Researcher: The target is a DNA-binding HxlR family transcriptional regulator from Methanococcus maripaludis.

Target sequence: MISALAKKNSRAVLELLAEKEEGLHFGEIKKELGIDGRVLTDTLNAFLDFELVTRTAEDESKRMSKVFYAITKRGLEVLKAYTYLDEIQAGKFD

Starting minibinder: SIAEKVKKEAKKLVKKAEKSPKSKAVKILVPKIKALLKSEVSGKEEKISLASLIVIQVKLIELMQ

Here is the predicted structure of the unmutated complex.
């Protein structure tokens, strides 16, 4: 559901992943942004549902392997759309 | 498809927004969503339109909370 993307830190998570295009682990994202793990889980699952990010295992041969989240082209287009909306809010509503 | 999923949620959101007390921001964003849903676009324009449709919905939801 798109409403999951409207969570407080959703844009910041996507922006961080755009800065680290090679990807970040869950714990790195949580630490960098200082957000609740439950909120981050819901946010990342919503990003996966809309294909804004990918999730890959660091070592597929291990059951406890760390996973990486990386932004997709669609995620980058969504960030561009946020910038456009900032311009609208700055003066184009009037 | 993702496009169909996004458009389906947009139609539901517009219906919900039209039933709620209307703020200035809601009055501005609902017509933009409707215009994007009416657009028949393909290729590169469809990718831009889809991203815009996602973000405008997110913004409308934030404003309705």
């Amino acid at each position: 559901m798109i409403s999951a993307l409207a969570k407080k830190n959703s844009r910041a998570v996507l922006e961080l992943l755009a800065e680290k295009e090679e990807g970040l682990h869950f714990g790195e994202i949580k630490k960098e942004l200082g957000i609740d793990g439950r909120v981050l889980t819901d946010t990342l699952n919503a990003f996966l549902d809309f294909e804004l990010v990918t999730r890959t295992a660091e070592d597929e041969s291990k059951r406890m392997s760390k996973v990486f989240y990386a932004i997709t082209k669609r995620g980058l287009e969504v960030l561009k759309a946020y910038t456009y909306l900032d311009e609208i809010q700055a003066g184009k509503f009037d | 498809s993702i496009a169909e999923k996004v458009k389906k949620e947009a139609k539901k959101l517009v219906k919900k927004a039209e039933k709620s007390p209307k703020s200035k921001a809601v009055k501005i964003l609902v017509p933009k969503i409707k215009a994007l849903l009416k657009s028949e676009v393909s290729g590169k324009e469809e990718k831009i339109s889809l991203a815009s449709l996602i973000v405008i919905q997110v913004k409308l939801i934030e404003l309705m909370q």

Modeller: All structures and binding effects here are computed, not measured.

Researcher: The first candidate puts isoleucine in place of the binder's Leu50 and valine in place of Ile54. How does it bind compared with the starting design?

Modeller: It is predicted to bind far more weakly. In the starting helix 3, Leu50 grazes target Arg74 and Ile54 rests against target Val78. Shortening Ile54 may loosen that hydrophobic contact, but the candidate has no reliable pose, and the two changes cannot be judged separately.

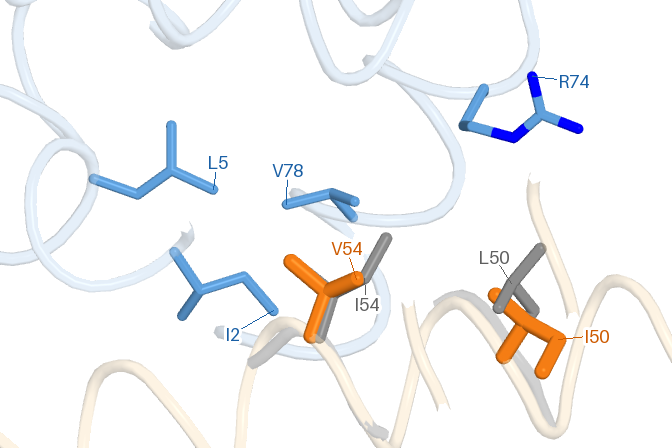
Isoleucine in place of Leu50 and valine in place of Ile54, laid onto the earlier pose, with old side chains gray, new ones orange and target Ile2, Leu5, Arg74 and Val78 blue. Each close-up shows one of several predicted models, with close polar atoms joined by dashes; only those that persist from model to model count as bonds in the text.

Researcher: Does the binder lose affinity with glycine in place of Ile61?

Modeller: Yes, predicted affinity drops. Ile61, on helix 3, covers target Ile2, Ser3 and Ala6. The new arrangement is uncertain, but glycine has no side chain to fill that space and may also loosen the helix.

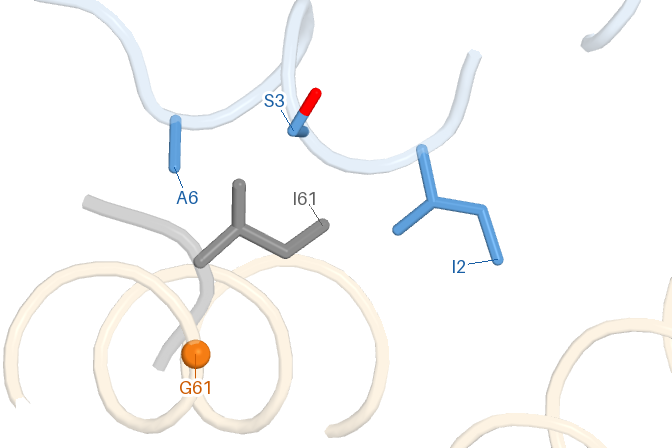
Glycine in place of Ile61, with target Ile2, Ser3 and Ala6.

Researcher: True or false: methionine in place of the binder's Val58 would favor binding.

Modeller: False; it is predicted to disfavor binding. Val58 sits on helix 3 against target Leu5 and Ala6. The longer, more flexible methionine may not fit there, though no dependable pose confirms this.

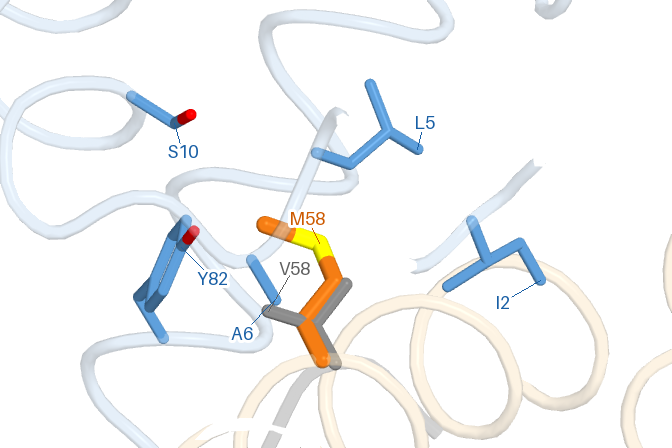
Methionine in place of Val58, with target Leu5, Ala6 and Tyr82.

Researcher: Might phenylalanine in place of the binder's Lys5 make binding poorer?

Modeller: Yes, poorer binding is expected. Lys5, on helix 1, lies against target Phe50. Pairing two aromatic rings sounds plausible, but the candidate cannot be placed with confidence, so the contacts leave the loss unexplained.

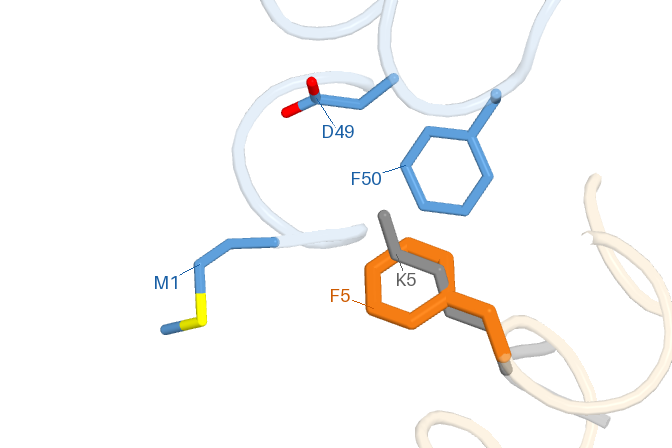
Phenylalanine in place of Lys5, with target Met1, Asp49 and Phe50.

Researcher: I need a binder at least as good as the running best. Does one with phenylalanine in place of Lys59 and valine in place of Glu62 clear that bar?

Modeller: No, it is predicted to fall far short. On helix 3, Lys59 meets target Leu85 and Gln89, while Glu62 meets target Ala6. This stretch may prefer flexible, polar side chains, but the pose is unresolved and neither change can be singled out.

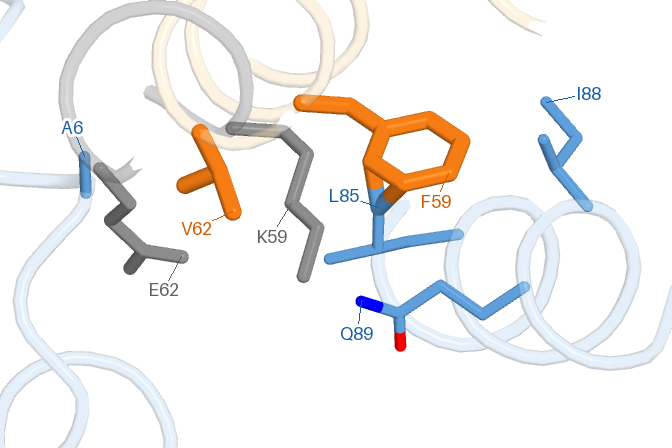
Phenylalanine in place of Lys59 and valine in place of Glu62, with target Ala6, Leu85 and Gln89.

Researcher: Predict how asparagine in place of the binder's Gln65 affects complex formation.

Modeller: It should be about unaffected. Neither amide keeps a steady hold on the target from this terminal position. Elsewhere, binder Lys5 gains a hydrogen bond to the backbone of target Asp49, and binder Lys24 loses its salt bridge to target Asp94. The starting design remains the running best.

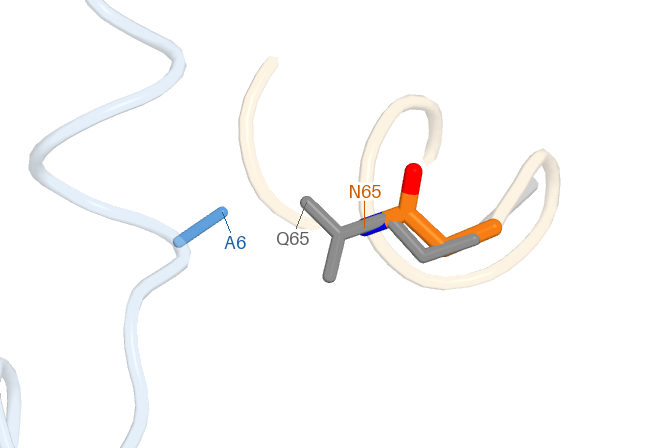
Asparagine in place of Gln65, with target Ala6.

Researcher: Describe how a candidate with alanine in place of Val55 binds compared with the running best.

Modeller: It is predicted to bind far more tightly and becomes the running best. Val55, on helix 3, touches target Val78, Ala81, Tyr82 and Leu85; alanine keeps only Ala81 and Tyr82. However, binder Val58 now reaches target Tyr82, and binder Lys59 forms a salt bridge with target Asp86. The smaller, helix-friendly residue probably lets the whole helix settle closer.

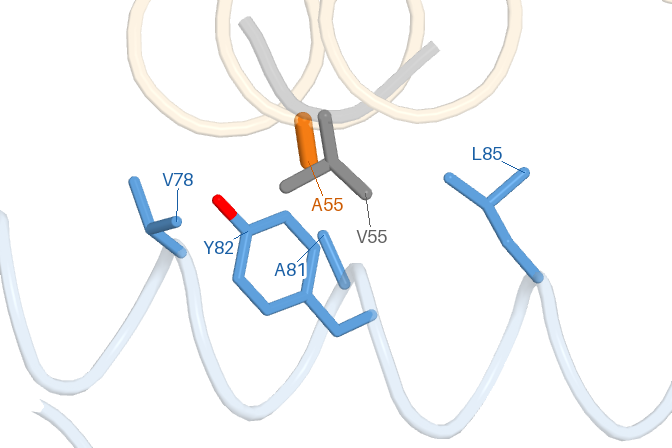
Alanine in place of Val55, with target Val78, Ala81, Tyr82 and Leu85.

Researcher: Does this Ala55 binder lose affinity with phenylalanine in place of Ile54?

Modeller: Yes, a large loss is predicted. Ile54 rests on target Val78, right next to the new alanine in helix 3. A rigid ring may wedge the surfaces apart, although there is no trustworthy pose to show it.

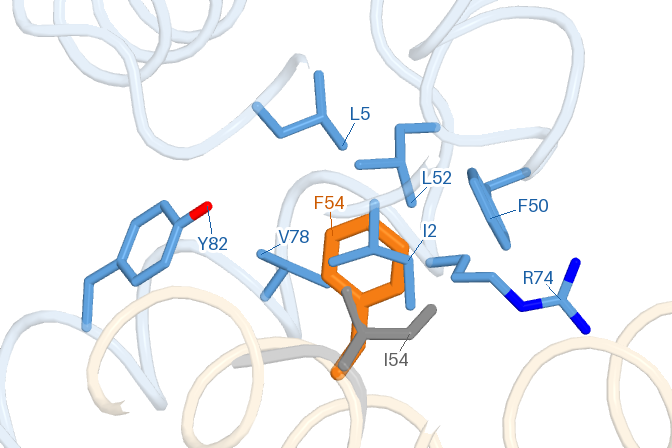
Phenylalanine in place of Ile54, with target Ile2, Leu5, Phe50 and Val78.

Researcher: True or false: glutamate in place of the binder's Ala25 would favor binding.

Modeller: False; it is predicted to disfavor binding strongly. Ala25, on helix 2, has no lasting target contact. Glutamate reaches target Gln89, but binder Ala51 loses touch with target Val78. The larger, charged side chain may shift how helix 3 is seated.

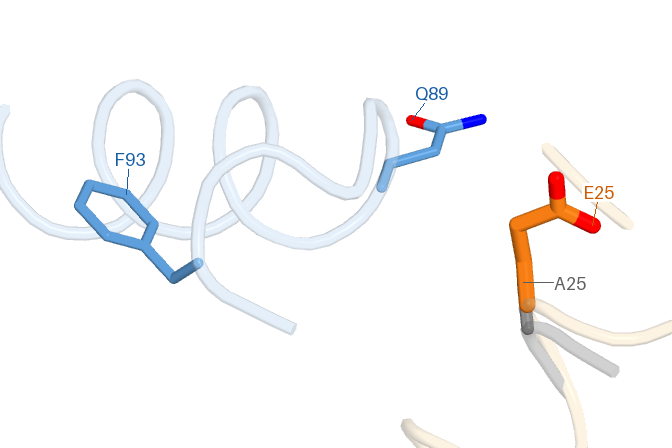
Glutamate in place of Ala25, with target Gln89 and Phe93.

Researcher: Might a candidate with tryptophan in place of Glu9 bind more poorly?

Modeller: Yes, weaker binding is expected. Glu9, on helix 1, lies against target Met1 and Ile2 and hydrogen-bonds to the latter's backbone. Tryptophan keeps both neighbors and adds target Phe50, but loses the bond. That suggests an acceptor for the backbone matters more here than extra hydrophobic surface.

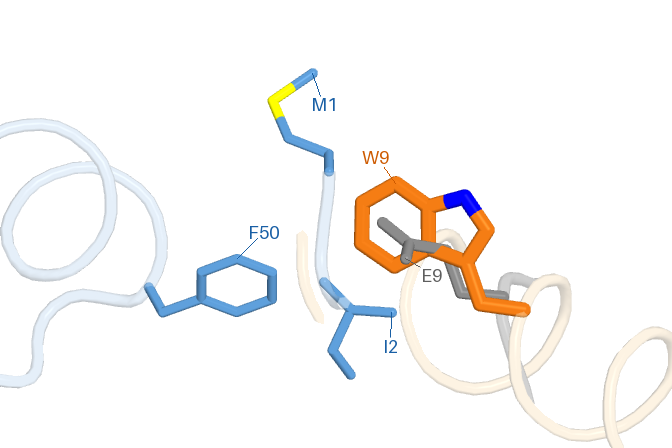
Tryptophan in place of Glu9, with target Met1, Ile2 and Phe50.

Researcher: Does a binder with glutamate in place of Leu50 and phenylalanine in place of Lys59 at least match the running best?

Modeller: No, its predicted binding falls far short. Leu50 only brushes target Arg74. Lys59, though near the like charge of target Arg11, leans on target Leu85, pairs with Asp86 and hydrogen-bonds to Gln89. Phenylalanine cannot make those polar links, a plausible cost, but two changes and an uncertain pose leave the cause open.

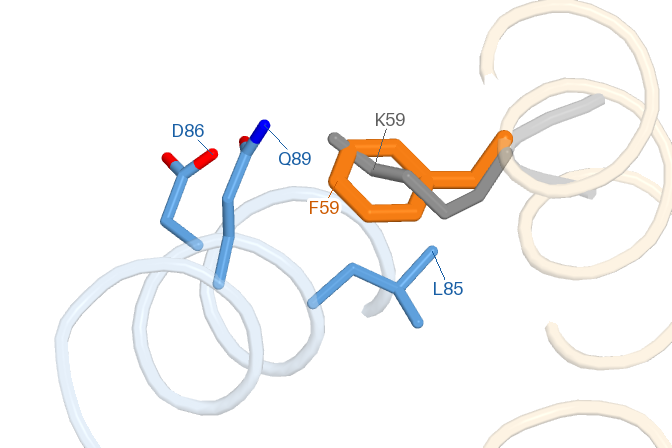
Phenylalanine in place of Lys59, with target Leu85, Asp86 and Gln89.

Researcher: Predict complex formation with phenylalanine in place of the binder's Ile2 and glutamine in place of its Lys32.

Modeller: It is predicted to be strongly disfavored. On helix 1, phenylalanine keeps isoleucine's contacts with target Phe50 and Glu51 and adds Arg74. On helix 2, glutamine gives up lysine's faint touch on target Ile88. Binder Lys5 also gains a salt bridge and a backbone hydrogen bond with target Asp49. These contacts do not explain so large a loss.

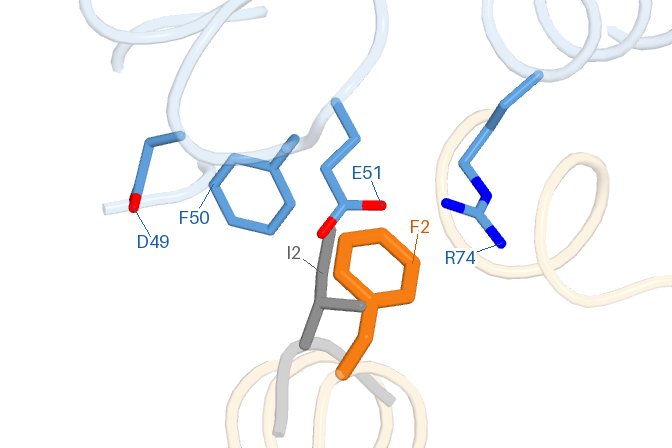
Phenylalanine in place of binder Ile2, with target Asp49, Phe50, Glu51 and Arg74.

Researcher: How does leucine in place of the binder's Ile2 compare with the running best?

Modeller: Predicted binding is about the same, so isoleucine stays. Leucine likewise holds target Phe50 and Glu51 and adds Arg74. Either aliphatic side chain seems to serve, and the extra contact brings no evident benefit.

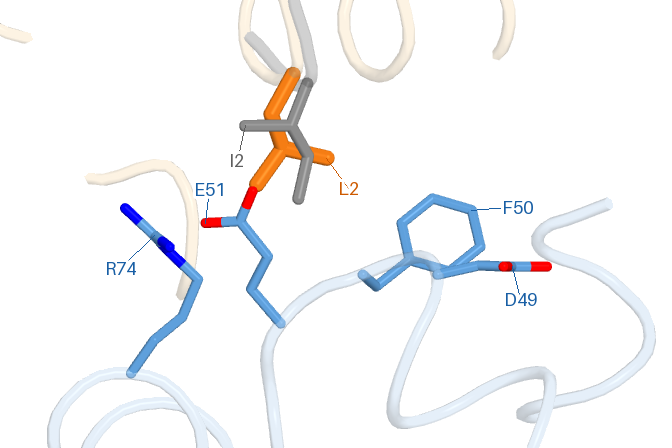
Leucine in place of binder Ile2, with target Asp49, Phe50, Glu51 and Arg74.

Researcher: Does the binder lose affinity with phenylalanine in place of Ile28 and glutamine in place of Glu62?

Modeller: No, it gains predicted affinity, and both changes join the running best. On helix 2, Ile28 only skims target Phe93, whereas phenylalanine lies against Ile88, Lys92 and Phe93. On helix 3, glutamine keeps the contact with target Ala6 and adds a hydrogen bond to its backbone, probably because an amide can donate where a carboxylate cannot. Binder Lys5 also bonds to the backbone of target Asp49. Either change could account for the gain.

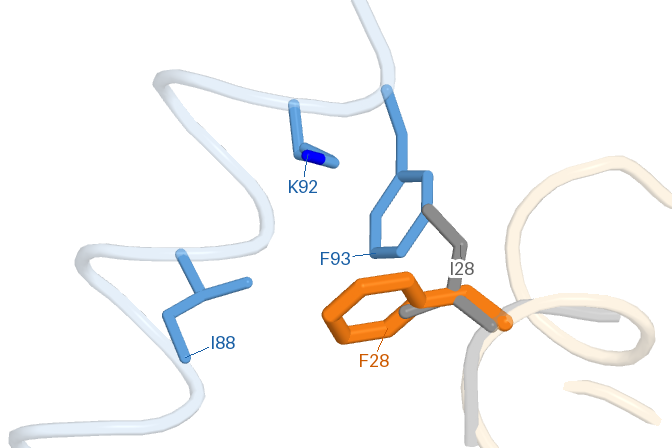
Phenylalanine in place of Ile28, with target Ile88, Lys92 and Phe93.

Researcher: True or false: glutamine in place of that new Phe28 would favor binding.

Modeller: False; predicted binding is essentially unaffected, and Phe28 stays. Glutamine lets go of target Ile88, Lys92 and Phe93. Binder Ala25 also leaves target Phe93, and binder Lys5 loses its backbone bond. The ring's packing thus seems dispensable, which points toward Gln62 for the earlier gain without isolating it.

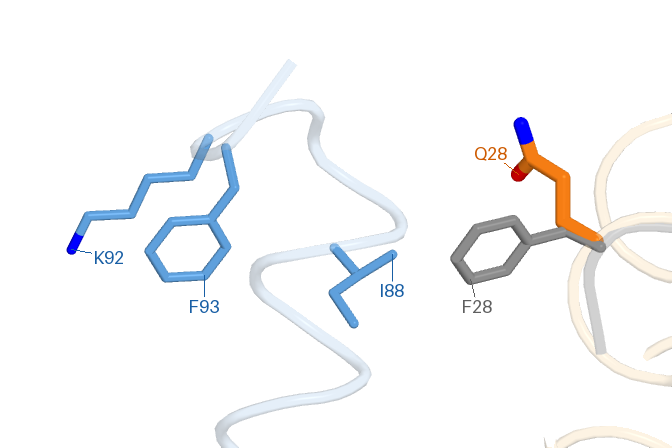
Glutamine in place of Phe28, with target Ile88, Lys92 and Phe93.

Researcher: Might a candidate with histidine in place of Gln57 and tyrosine in place of Ile61 bind more poorly?

Modeller: Yes, much poorer binding is expected. Both helix 3 positions keep their target partners: Ile2 for position 57, and Ile2, Ser3 and Ala6 for position 61. Binder Leu50, Ile54 and Val58 gain contacts with target Arg74, Phe50 and Ile2, respectively, while binder Lys5 loses target Asp49 and Phe50. The rings may tilt the binder, though their separate effects are unknown.

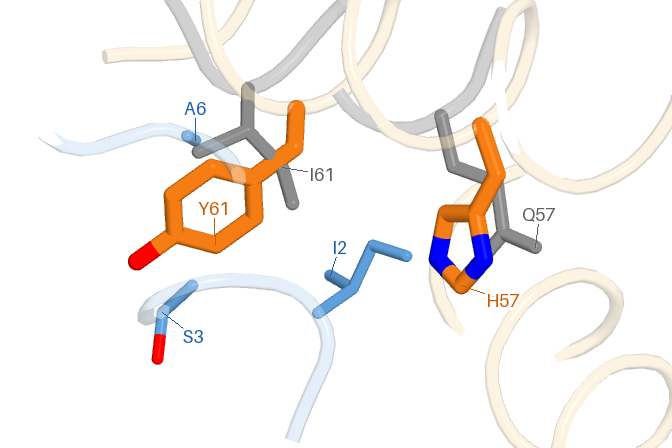
Histidine in place of Gln57 and tyrosine in place of Ile61, with target Ile2, Ser3 and Ala6.

Researcher: I need a binder no weaker than the running best. Does glutamate in place of Lys47 clear that bar?

Modeller: Yes, it is predicted to surpass it, and the change is kept. Lys47, on helix 3, hardly meets target Arg74, another positive residue. Glutamate lies against that arginine and forms a salt bridge, probably turning repulsion into attraction. Binder Leu50 also settles on Arg74 and binder Ile54 reaches target Ile2, while binder Lys5 loses its bond to the backbone of target Asp49.

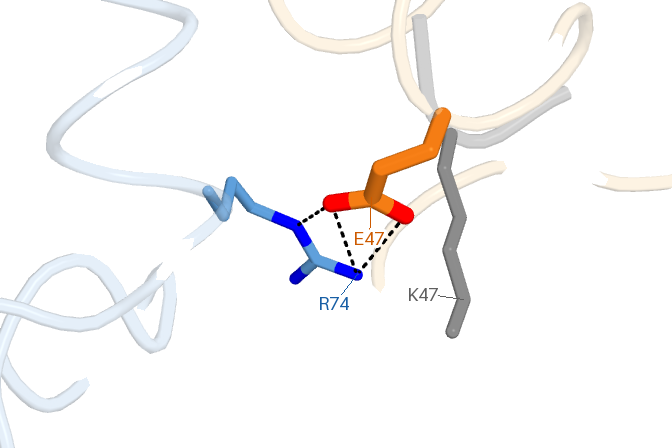
Glutamate in place of Lys47, with target Arg74.

Researcher: Which design is best overall?

Modeller: The one carrying Phe28, Glu47, Ala55 and Gln62, which is predicted to bind far better than the starting design.

Final sequence: SIAEKVKKEAKKLVKKAEKSPKSKAVKFLVPKIKALLKSEVSGKEEEISLASLIAIQVKLIQLMQ

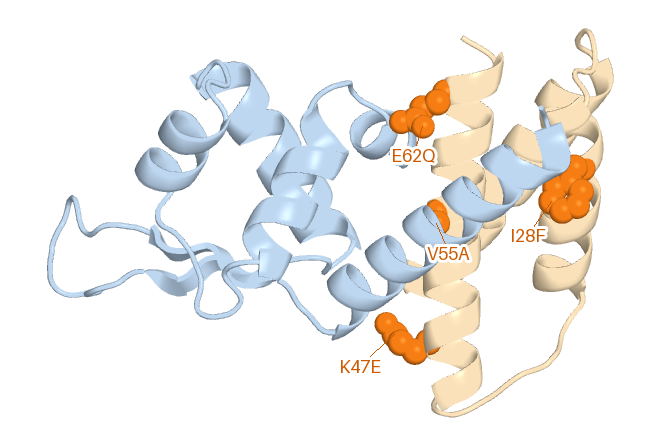
The final complex, with the target pale blue, the binder pale orange and side chains that differ from the start as orange spheres.

Researcher: What does this target want from a binder?

Modeller: The predictions favor a closely seated helix 3. That means small Ala55 against target Ala81 and Tyr82, with branched aliphatic Ile54, Val58 and Ile61 covering target Val78 and the target's first helix. Around that core they favor matched polar groups: binder Glu47 for target Arg74, binder Lys59 for target Asp86 and Gln89, and probably binder Gln62 for the backbone of target Ala6.

On the binder's helix 1, they favor isoleucine or leucine at position 2 and lysine at 5 beside target Phe50, with Glu9 bonding to the backbone of target Ile2. Binder positions 28 and 65 look more tolerant.

They argue against glutamate at binder position 25, methionine at 58, glycine at 61 and aromatic rings at 5, 9 and 54. Rings at 2, 57, 59 and 61 are also suspect, though they appear only in paired changes. Close fit and complementary charge seem to count for more here than added bulk.